# Fitting a nanobody to a charged, partly hydrophobic helical surface

How can a binder cover hydrophobic side chains when charged ones lie all around them? That is the problem at this site on a tail assembly chaperone from an unclassified Rhodanobacter. Burying leucine and phenylalanine is favorable, but nearby aspartates and arginines need polar partners if they are to give up their water.

The target sequence, possibly one domain of the protein: MAGAGFHHHADIEARMLTTDTTSDTFTRTVKVRFATESGGFREGDFKASFRRITKERLDEFLDDEAGYTQSEVLDEVLTGVSGIGQKGEDGKIEELPPADQLKWVRNSIECCNAAFRDFFEAMRQDNGAEKTSKKRR

The starting nanobody, 114 residues long: QVQLVESGGGLVQVGGSLRLSCVVSGSITHYIFMGWYRQAPGKRREMVADIVVRFNIEYAGSVKGRFTISRDNAKKTSYLQMNNVKPEDTGVYYCRLDSQDSYWGQGTQVTVSS

The two are predicted to dock like this:
């Protein structure tokens, strides 16, 4: 009878959070659409590395009186980008250097809008907003 | 405690217009998201429009160009202006607000008749 209790204690400690449980950054796959010459859209994505912020900093970003812009928020929280490449002279696609990928994204209105929204989506406590598919029943 | 109350629903003719309102009461000073969702009979609830942090607005493709979301921070009110409505716009429209938690209104019925 005594042996059943000690396994329960170890299970409790394995679930305990510590102050270093969360990383300083987190990664999101950011989906983006670009208008085309023909009037349709082309979809793509890239991986964004975002800085994790405190509740206090989030409240400052949300404060209307502080007036932080989208650009100012992204300057602070969008720390890196991957998944952006270009064709070389031989026709093969090669990924850009990390700094050039970030620069390219920051100069794209579509990418900045998508990254900004996706950063805040990561903080959302969703209770019922699920799917928006026309093919669903 | 936070409460969201929708109003402005009702019967509207195809091609007509309707304006929904959502008044937020309670102790909320900051919004991450504020938006509108709808649910047609037999279908899942879907996003119609929302605003992220003051100015980043997104619309469902089916309503883009016809519906406009806005808000009046002084009145703590969100609006959904529905123009050129179609039969497929029929459903229950819900206001949603995200801050630290997510809050929903009880919904207002919109019925588009031909």
């Amino acid at each position: 009878m005594a042996g059943a209790g000690f396994h329960h204690h170890a299970d409790i400690e394995a679930r305990m959070l510590t102050t270093d449980t969360t990383s300083d950054t987190f990664t999101r796959t950011v989906k983006v659409r670009f208008a085309t010459e023909s009037g349709g859209f082309r979809e793509g994505d890239f991986k964004a590395s975002f800085r994790r912020i405190t509740k206090e900093r989030l409240d400052e970003f949300l404060d209307d009186e502080a007036g932080y812009t989208q650009s100012e928020v992204l300057d602070e929280v969008l720390t890196g980008v991957s998944g952006i490449g270009q064709k070389g002279e031989d026709g093969k696609i090669e990924e850009l250097p990390p700094a050039d990928q970030l620069k390219w994204v920051r100069n794209s209105i579509e990418c900045c809008n998508a990254a900004f929204r996706d950063f805040f989506e990561a903080m959302r406590q969703d209770n019922g907003a699920e799917k928006t598919s026309k093919k669903r029943r | 405690q936070v409460q969201l109350v929708e109003s402005g629903g009702g019967l509207v003719q195809v091609g007509g217009s309707l304006r929904l309102s959502c008044v937020v009461s309670g102790s909320i000073t900051h919004y991450i998201f504020m938006g509108w969702y709808r649910q047609a009979p037999g279908k899942r609830r879907e996003m119609v429009a929302d605003i992220v942090v003051r100015f980043n607005i997104e619309y469902a493709g089916s309503v883009k160009g016809r519906f406009t979301i806005s808000r009046d921070n002084a009145k703590k009110t969100s609006y959904l202006q529905m123009n050129n409505v179609k039969p497929e716009d029929t459903g229950v429209y819900y206001c949603r607000l995200d801050s630290q938690d997510s809050y929903w209104g009880q919904g207002t019925q919109v019925t588009v008749s031909s």

Every structure and outcome here is predicted by computation, and none is measured. Numbering runs sequentially along each chain and follows no antibody scheme.

At the start, the binder's CDR1 and CDR2 loops cover target Leu62, Phe116 and Phe120. Its acidic residues pair with target Arg117 and Arg124, and its Arg54 with target Asp64. Each trial alters the binder and is compared with the reference, the best design so far.

## 1. F55Y and S102A

Together, F55Y in CDR2 and S102A in CDR3 are predicted to be neutral, so the starting design remains the reference. Binder Phe55 lies against target Thr69, Gln70 and Phe116, and Ser102 hydrogen-bonds to the backbone of target Gln125. Neither replacement keeps a steady contact. New interactions may compensate: binder Arg44 pairs with target Glu130, and binder Gln100 meets target Lys55.

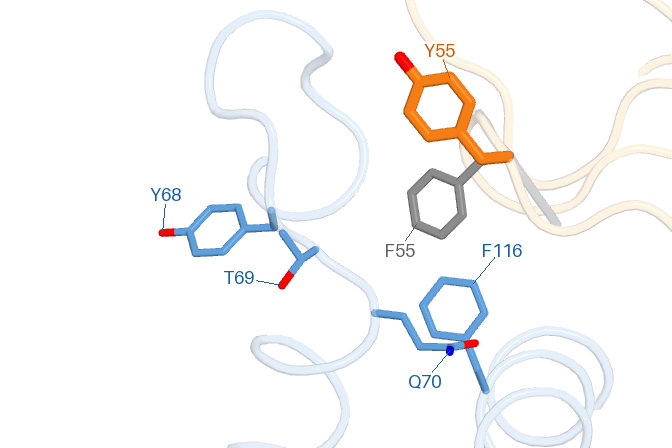
F55Y beside target Thr69, Gln70 and Phe116, with the old side chain gray, the new one orange and target residues blue. Here and below, any dashes link polar atoms that lie close in one sampled model; the text follows the consensus of the predictions, so the two can differ.

## 2. N56D

With N56D in CDR2, predicted binding is weaker, and the change is dropped. The binder's asparagine hydrogen-bonds to target Gln70, Arg117 and the backbone of Asn113. Aspartate keeps only the packing against target Phe116 and a backbone hydrogen bond to Arg117, while binder Phe55 loses Phe116. Since an amide can donate hydrogen bonds and a carboxylate cannot, this position probably needs a donor.

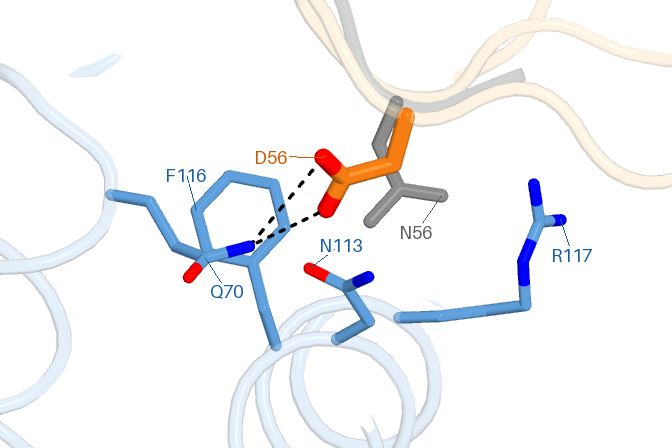
N56D among target Gln70, Asn113, Phe116 and Arg117.

## 3. F55S and I57V

The CDR2 pair F55S and I57V scores level with the reference and is not kept. Serine gives up the ring's packing, while valine, like isoleucine, only grazes target Arg117. The binder shifts, and its Asn56 loses the bond to target Gln70. An aromatic ring at binder position 55 appears dispensable.

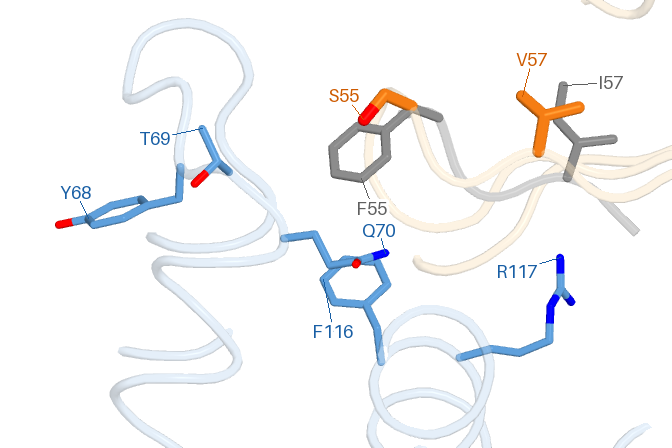
F55S and I57V near target Thr69, Gln70, Phe116 and Arg117.

## 4. Q100Y and D101G

Predicted binding is stronger with Q100Y and D101G in CDR3, and this design becomes the reference. Binder Gln100 only brushes target Lys55 and Gln125, whereas tyrosine packs against target Lys55, Leu58 and Asp59 and hydrogen-bonds to Asp59. A ring bearing a hydroxyl suits such mixed surroundings. Position 101 has no steady contact before or after, but glycine could alter the loop's flexibility, so the credit cannot be divided.

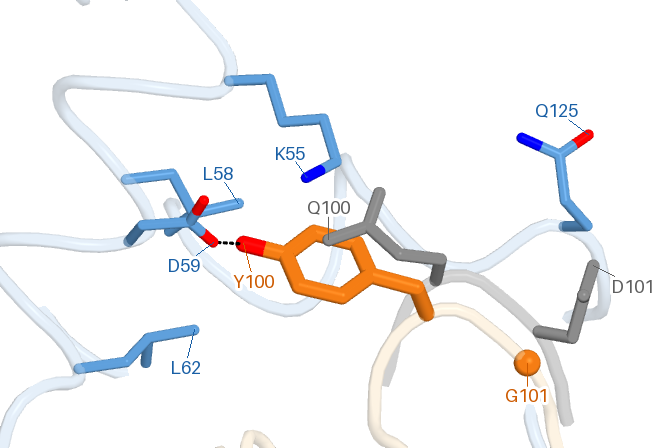
Q100Y and D101G, with target Lys55, Leu58 and Asp59.

## 5. D50Y and Y100R

Combining D50Y in CDR2 with Y100R scores far below the reference, and both are discarded. No reliable pose emerges, so only the old contacts can guide us. Binder Asp50 forms salt bridges with target Arg117 and Arg124, which tyrosine cannot do. Arginine at 100 replaces a packed ring with a positive charge near target Lys55. Either could be responsible.

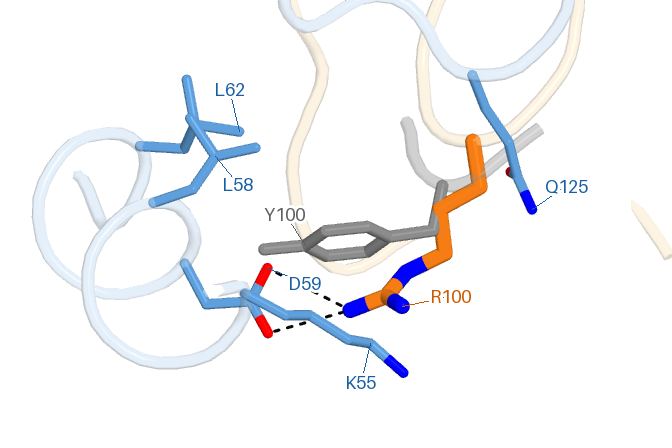
Y100R with target Lys55, Leu58 and Asp59.

## 6. F33L, V52S and Y100P

F33L in CDR1, V52S in CDR2 and Y100P are together predicted to be strongly deleterious, and the reference stands. The binder cannot be placed with confidence. In the reference, its Phe33 and Val52 both rest on target Phe120, and its Tyr100 on target Leu58. Shrinking them all plausibly removes too much packing, and proline also constrains the backbone.

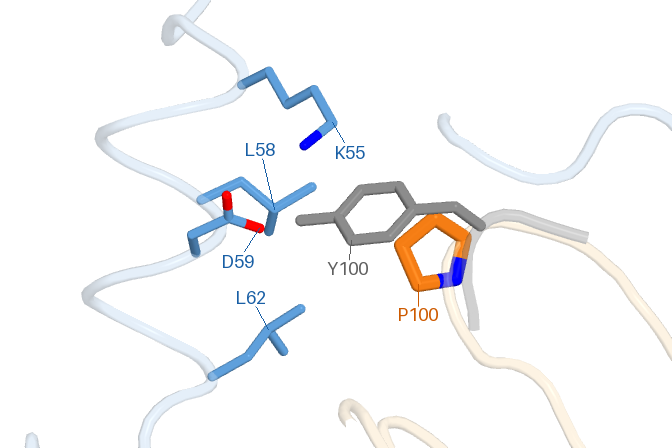
Y100P laid onto the earlier design's pose, near target Lys55, Leu58 and Asp59.

## 7. V53F

V53F in CDR2 leaves predicted binding about the same and is not adopted. Valine touches target Leu62, Phe116 and Phe120, and phenylalanine additionally reaches Phe61. However, binder Tyr37 loses a hydrogen bond to target Arg124, and binder Arg54 loses its bond to the target Leu62 backbone. These losses may cancel the extra packing.

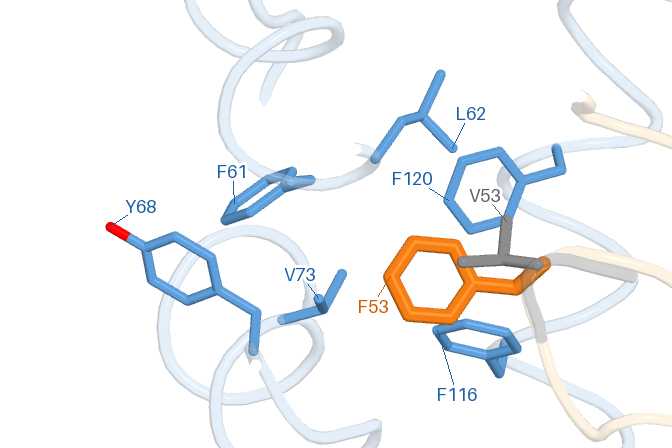
V53F among target Phe61, Leu62, Phe116 and Phe120.

## 8. R54H

R54H in CDR2 is predicted to be deleterious, so arginine stays. It forms a salt bridge with target Asp64 and hydrogen-bonds to the backbone of target Phe61, Leu62 and Tyr68. Histidine bonds to Asp64 and the Phe61 backbone but loses the rest of that polar network, and binder Asn56 lets go of target Gln70 and Asn113. Arginine's reach and charge probably suit this junction of helix and loop better.

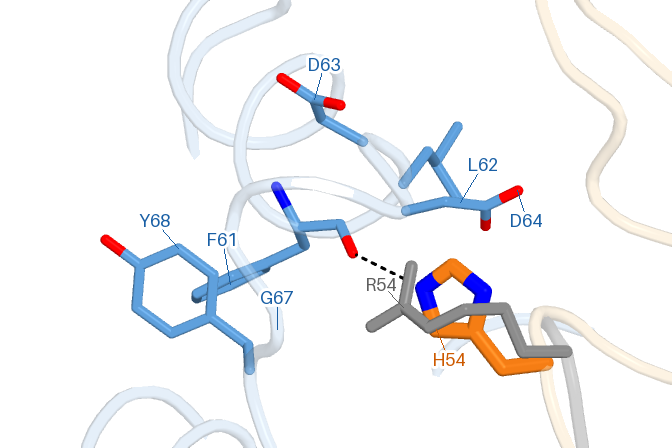
R54H beside target Phe61, Leu62, Asp64 and Tyr68.

## 9. F33Y

The F33Y variant scores above the reference and replaces it. Phenylalanine packs against target Phe120, Glu121 and Arg124, whereas tyrosine retains only Arg124. The pose shifts: binder Ile32 gains target Arg124, binder Arg54 reaches target Gly67, and framework Arg71 pairs with target Asp64, although binder Tyr37 loses its bond to Arg124. The benefit may come from this repositioning, since the tyrosine's own contacts do not explain it.

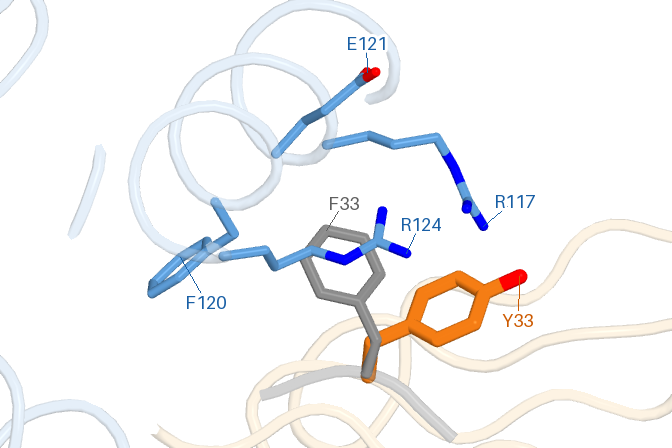
F33Y near target Phe120, Glu121 and Arg124.

## 10. V53A

The predicted effect of V53A is neutral, and valine stays in the reference. Alanine still touches target Phe116 and Phe120 but misses Leu62. Binder Ile32 also leaves that leucine, while binder Arg54 packs against it in place of bonding to its backbone. Since phenylalanine is also tolerated, position 53 seems to accept nonpolar side chains of very different sizes.

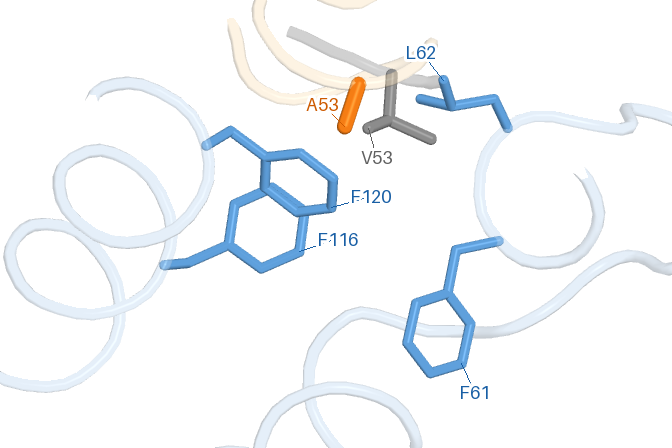
V53A with target Leu62, Phe116 and Phe120.

## 11. H30R

H30R in CDR1 scores on a par with the reference, which is retained. Both side chains pack against target Asp59 and Leu62 and bond to the Asp59 backbone. Arginine adds a salt bridge to target Asp63 as the pose shifts. That pairing may do little more than repay the cost of displacing water.

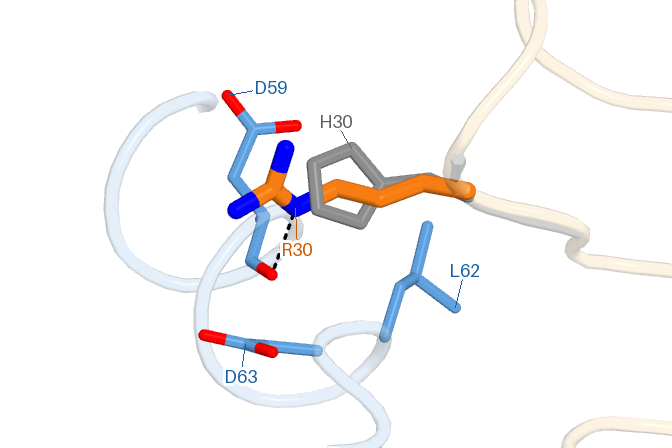
H30R beside target Asp59, Leu62 and Asp63.

## 12. F55Y, D98R and Y100N

Predicted binding is much weaker with F55Y, D98R and Y100N, and none is carried forward. The pose is too uncertain to read. In the reference, CDR3 Asp98 pairs with target Arg124, so arginine would turn attraction into repulsion. Asparagine at 100 also removes the ring lying on target Lys55 and Leu58. These CDR3 changes are the likelier causes, given that F55Y appears in the neutral trial 1.

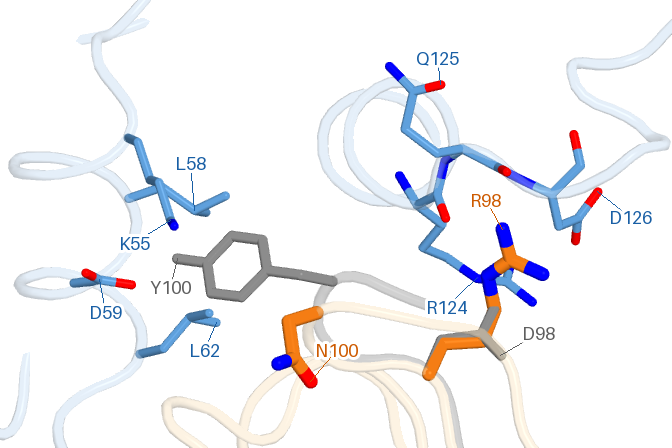
D98R and Y100N laid onto the earlier design's pose, with target Lys55, Leu58, Asp59 and Arg124.

## 13. H30R and E58R

Pairing H30R with E58R in CDR2 is predicted to be neutral, leaving the reference unchanged. Binder Arg30 again pairs with target Asp63. At binder position 58, a salt bridge to target Arg117 becomes an encounter between like charges, though packing persists. The glutamate's bridge therefore seems expendable.

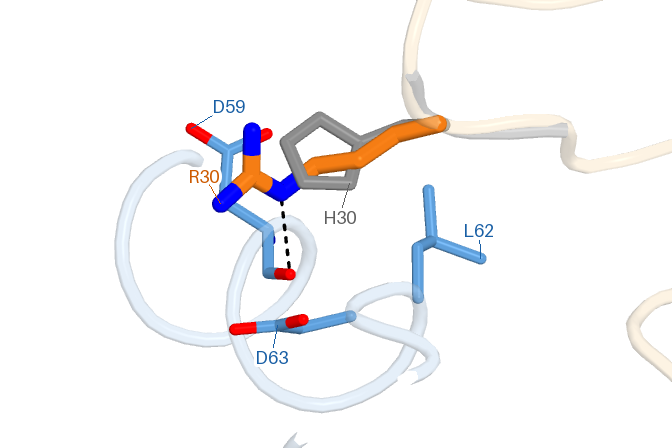
H30R with target Asp59, Leu62 and Asp63.

## 14. V53A, F55V and E58R

As a set, V53A, F55V and E58R are predicted to be beneficial, giving a new reference. Binder Val55 touches target Gln70 and Phe116, where phenylalanine touched Thr69 and Gln70. Ala53 gives up target Leu62, and Arg58 sits against target Arg117 despite their like charges. In the shifted pose, binder Arg54 packs against target Leu62 and Asp63, and binder Asn56 trades the backbone of target Asn113 for its side chain. Smaller residues may let CDR2 settle better, but V53A alone is neutral and F55V is never tested alone.

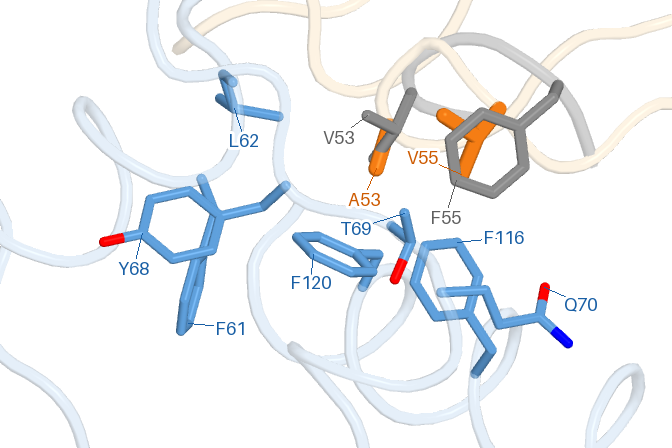
V53A and F55V near target Leu62, Gln70, Phe116 and Phe120.

## 15. I32Q, R54H and R58E

The combination of I32Q in CDR1, R54H and R58E scores far below the reference and is set aside. Binder Ile32 packs against target Phe120, Met123 and Arg124, while polar glutamine touches Leu62 and Arg124, leaving the other nonpolar partners. His54 again forfeits the salt bridge to target Asp64 and the Tyr68 backbone bond. Glu58 restores its bridge to target Arg117, which is evidently not enough. Trial 8 implicates R54H, and I32Q may add to the loss.

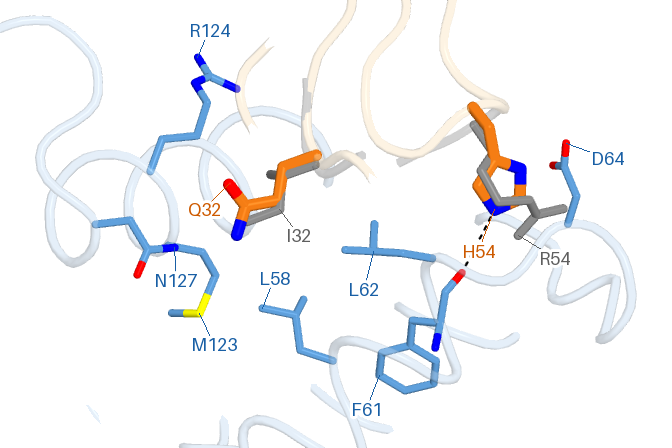
R54H and I32Q, with target Phe61, Leu62, Asp64, Met123 and Arg124.

## What this target asks of a binder

The best design comes from trial 14 and carries F33Y, V53A, F55V, E58R, Q100Y and D101G. It scores far above the start, with a confidently predicted interface.

Its sequence: QVQLVESGGGLVQVGGSLRLSCVVSGSITHYIYMGWYRQAPGKRREMVADIVARVNIRYAGSVKGRFTISRDNAKKTSYLQMNNVKPEDTGVYYCRLDSYGSYWGQGTQVTVSS

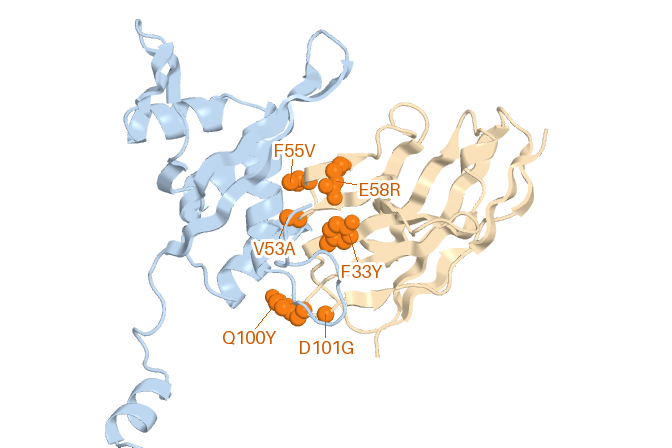
The final complex, with the target pale blue, the binder pale orange and side chains that differ from the start as orange spheres.

The predictions favor nonpolar cover for target Phe116 and Phe120, supplied by binder Ile32, Val52, Ala53 and Val55, with no gain from extra bulk at 53. Around it, they favor arginine at binder position 54 for target Asp64 and the nearby backbone, an amide at 56 for target Gln70, Asn113 and Arg117, and tyrosine at 33 against target Arg124.

They also support keeping binder Asp50 and Asp98 opposite target Arg117 and Arg124, and binder Tyr100 against target Lys55, although these are tested only in combinations. The changes to avoid are histidine at 54, aspartate at 56, and removing several packing or charged contacts at once. Salt bridges at binder positions 30 and 58 appear optional.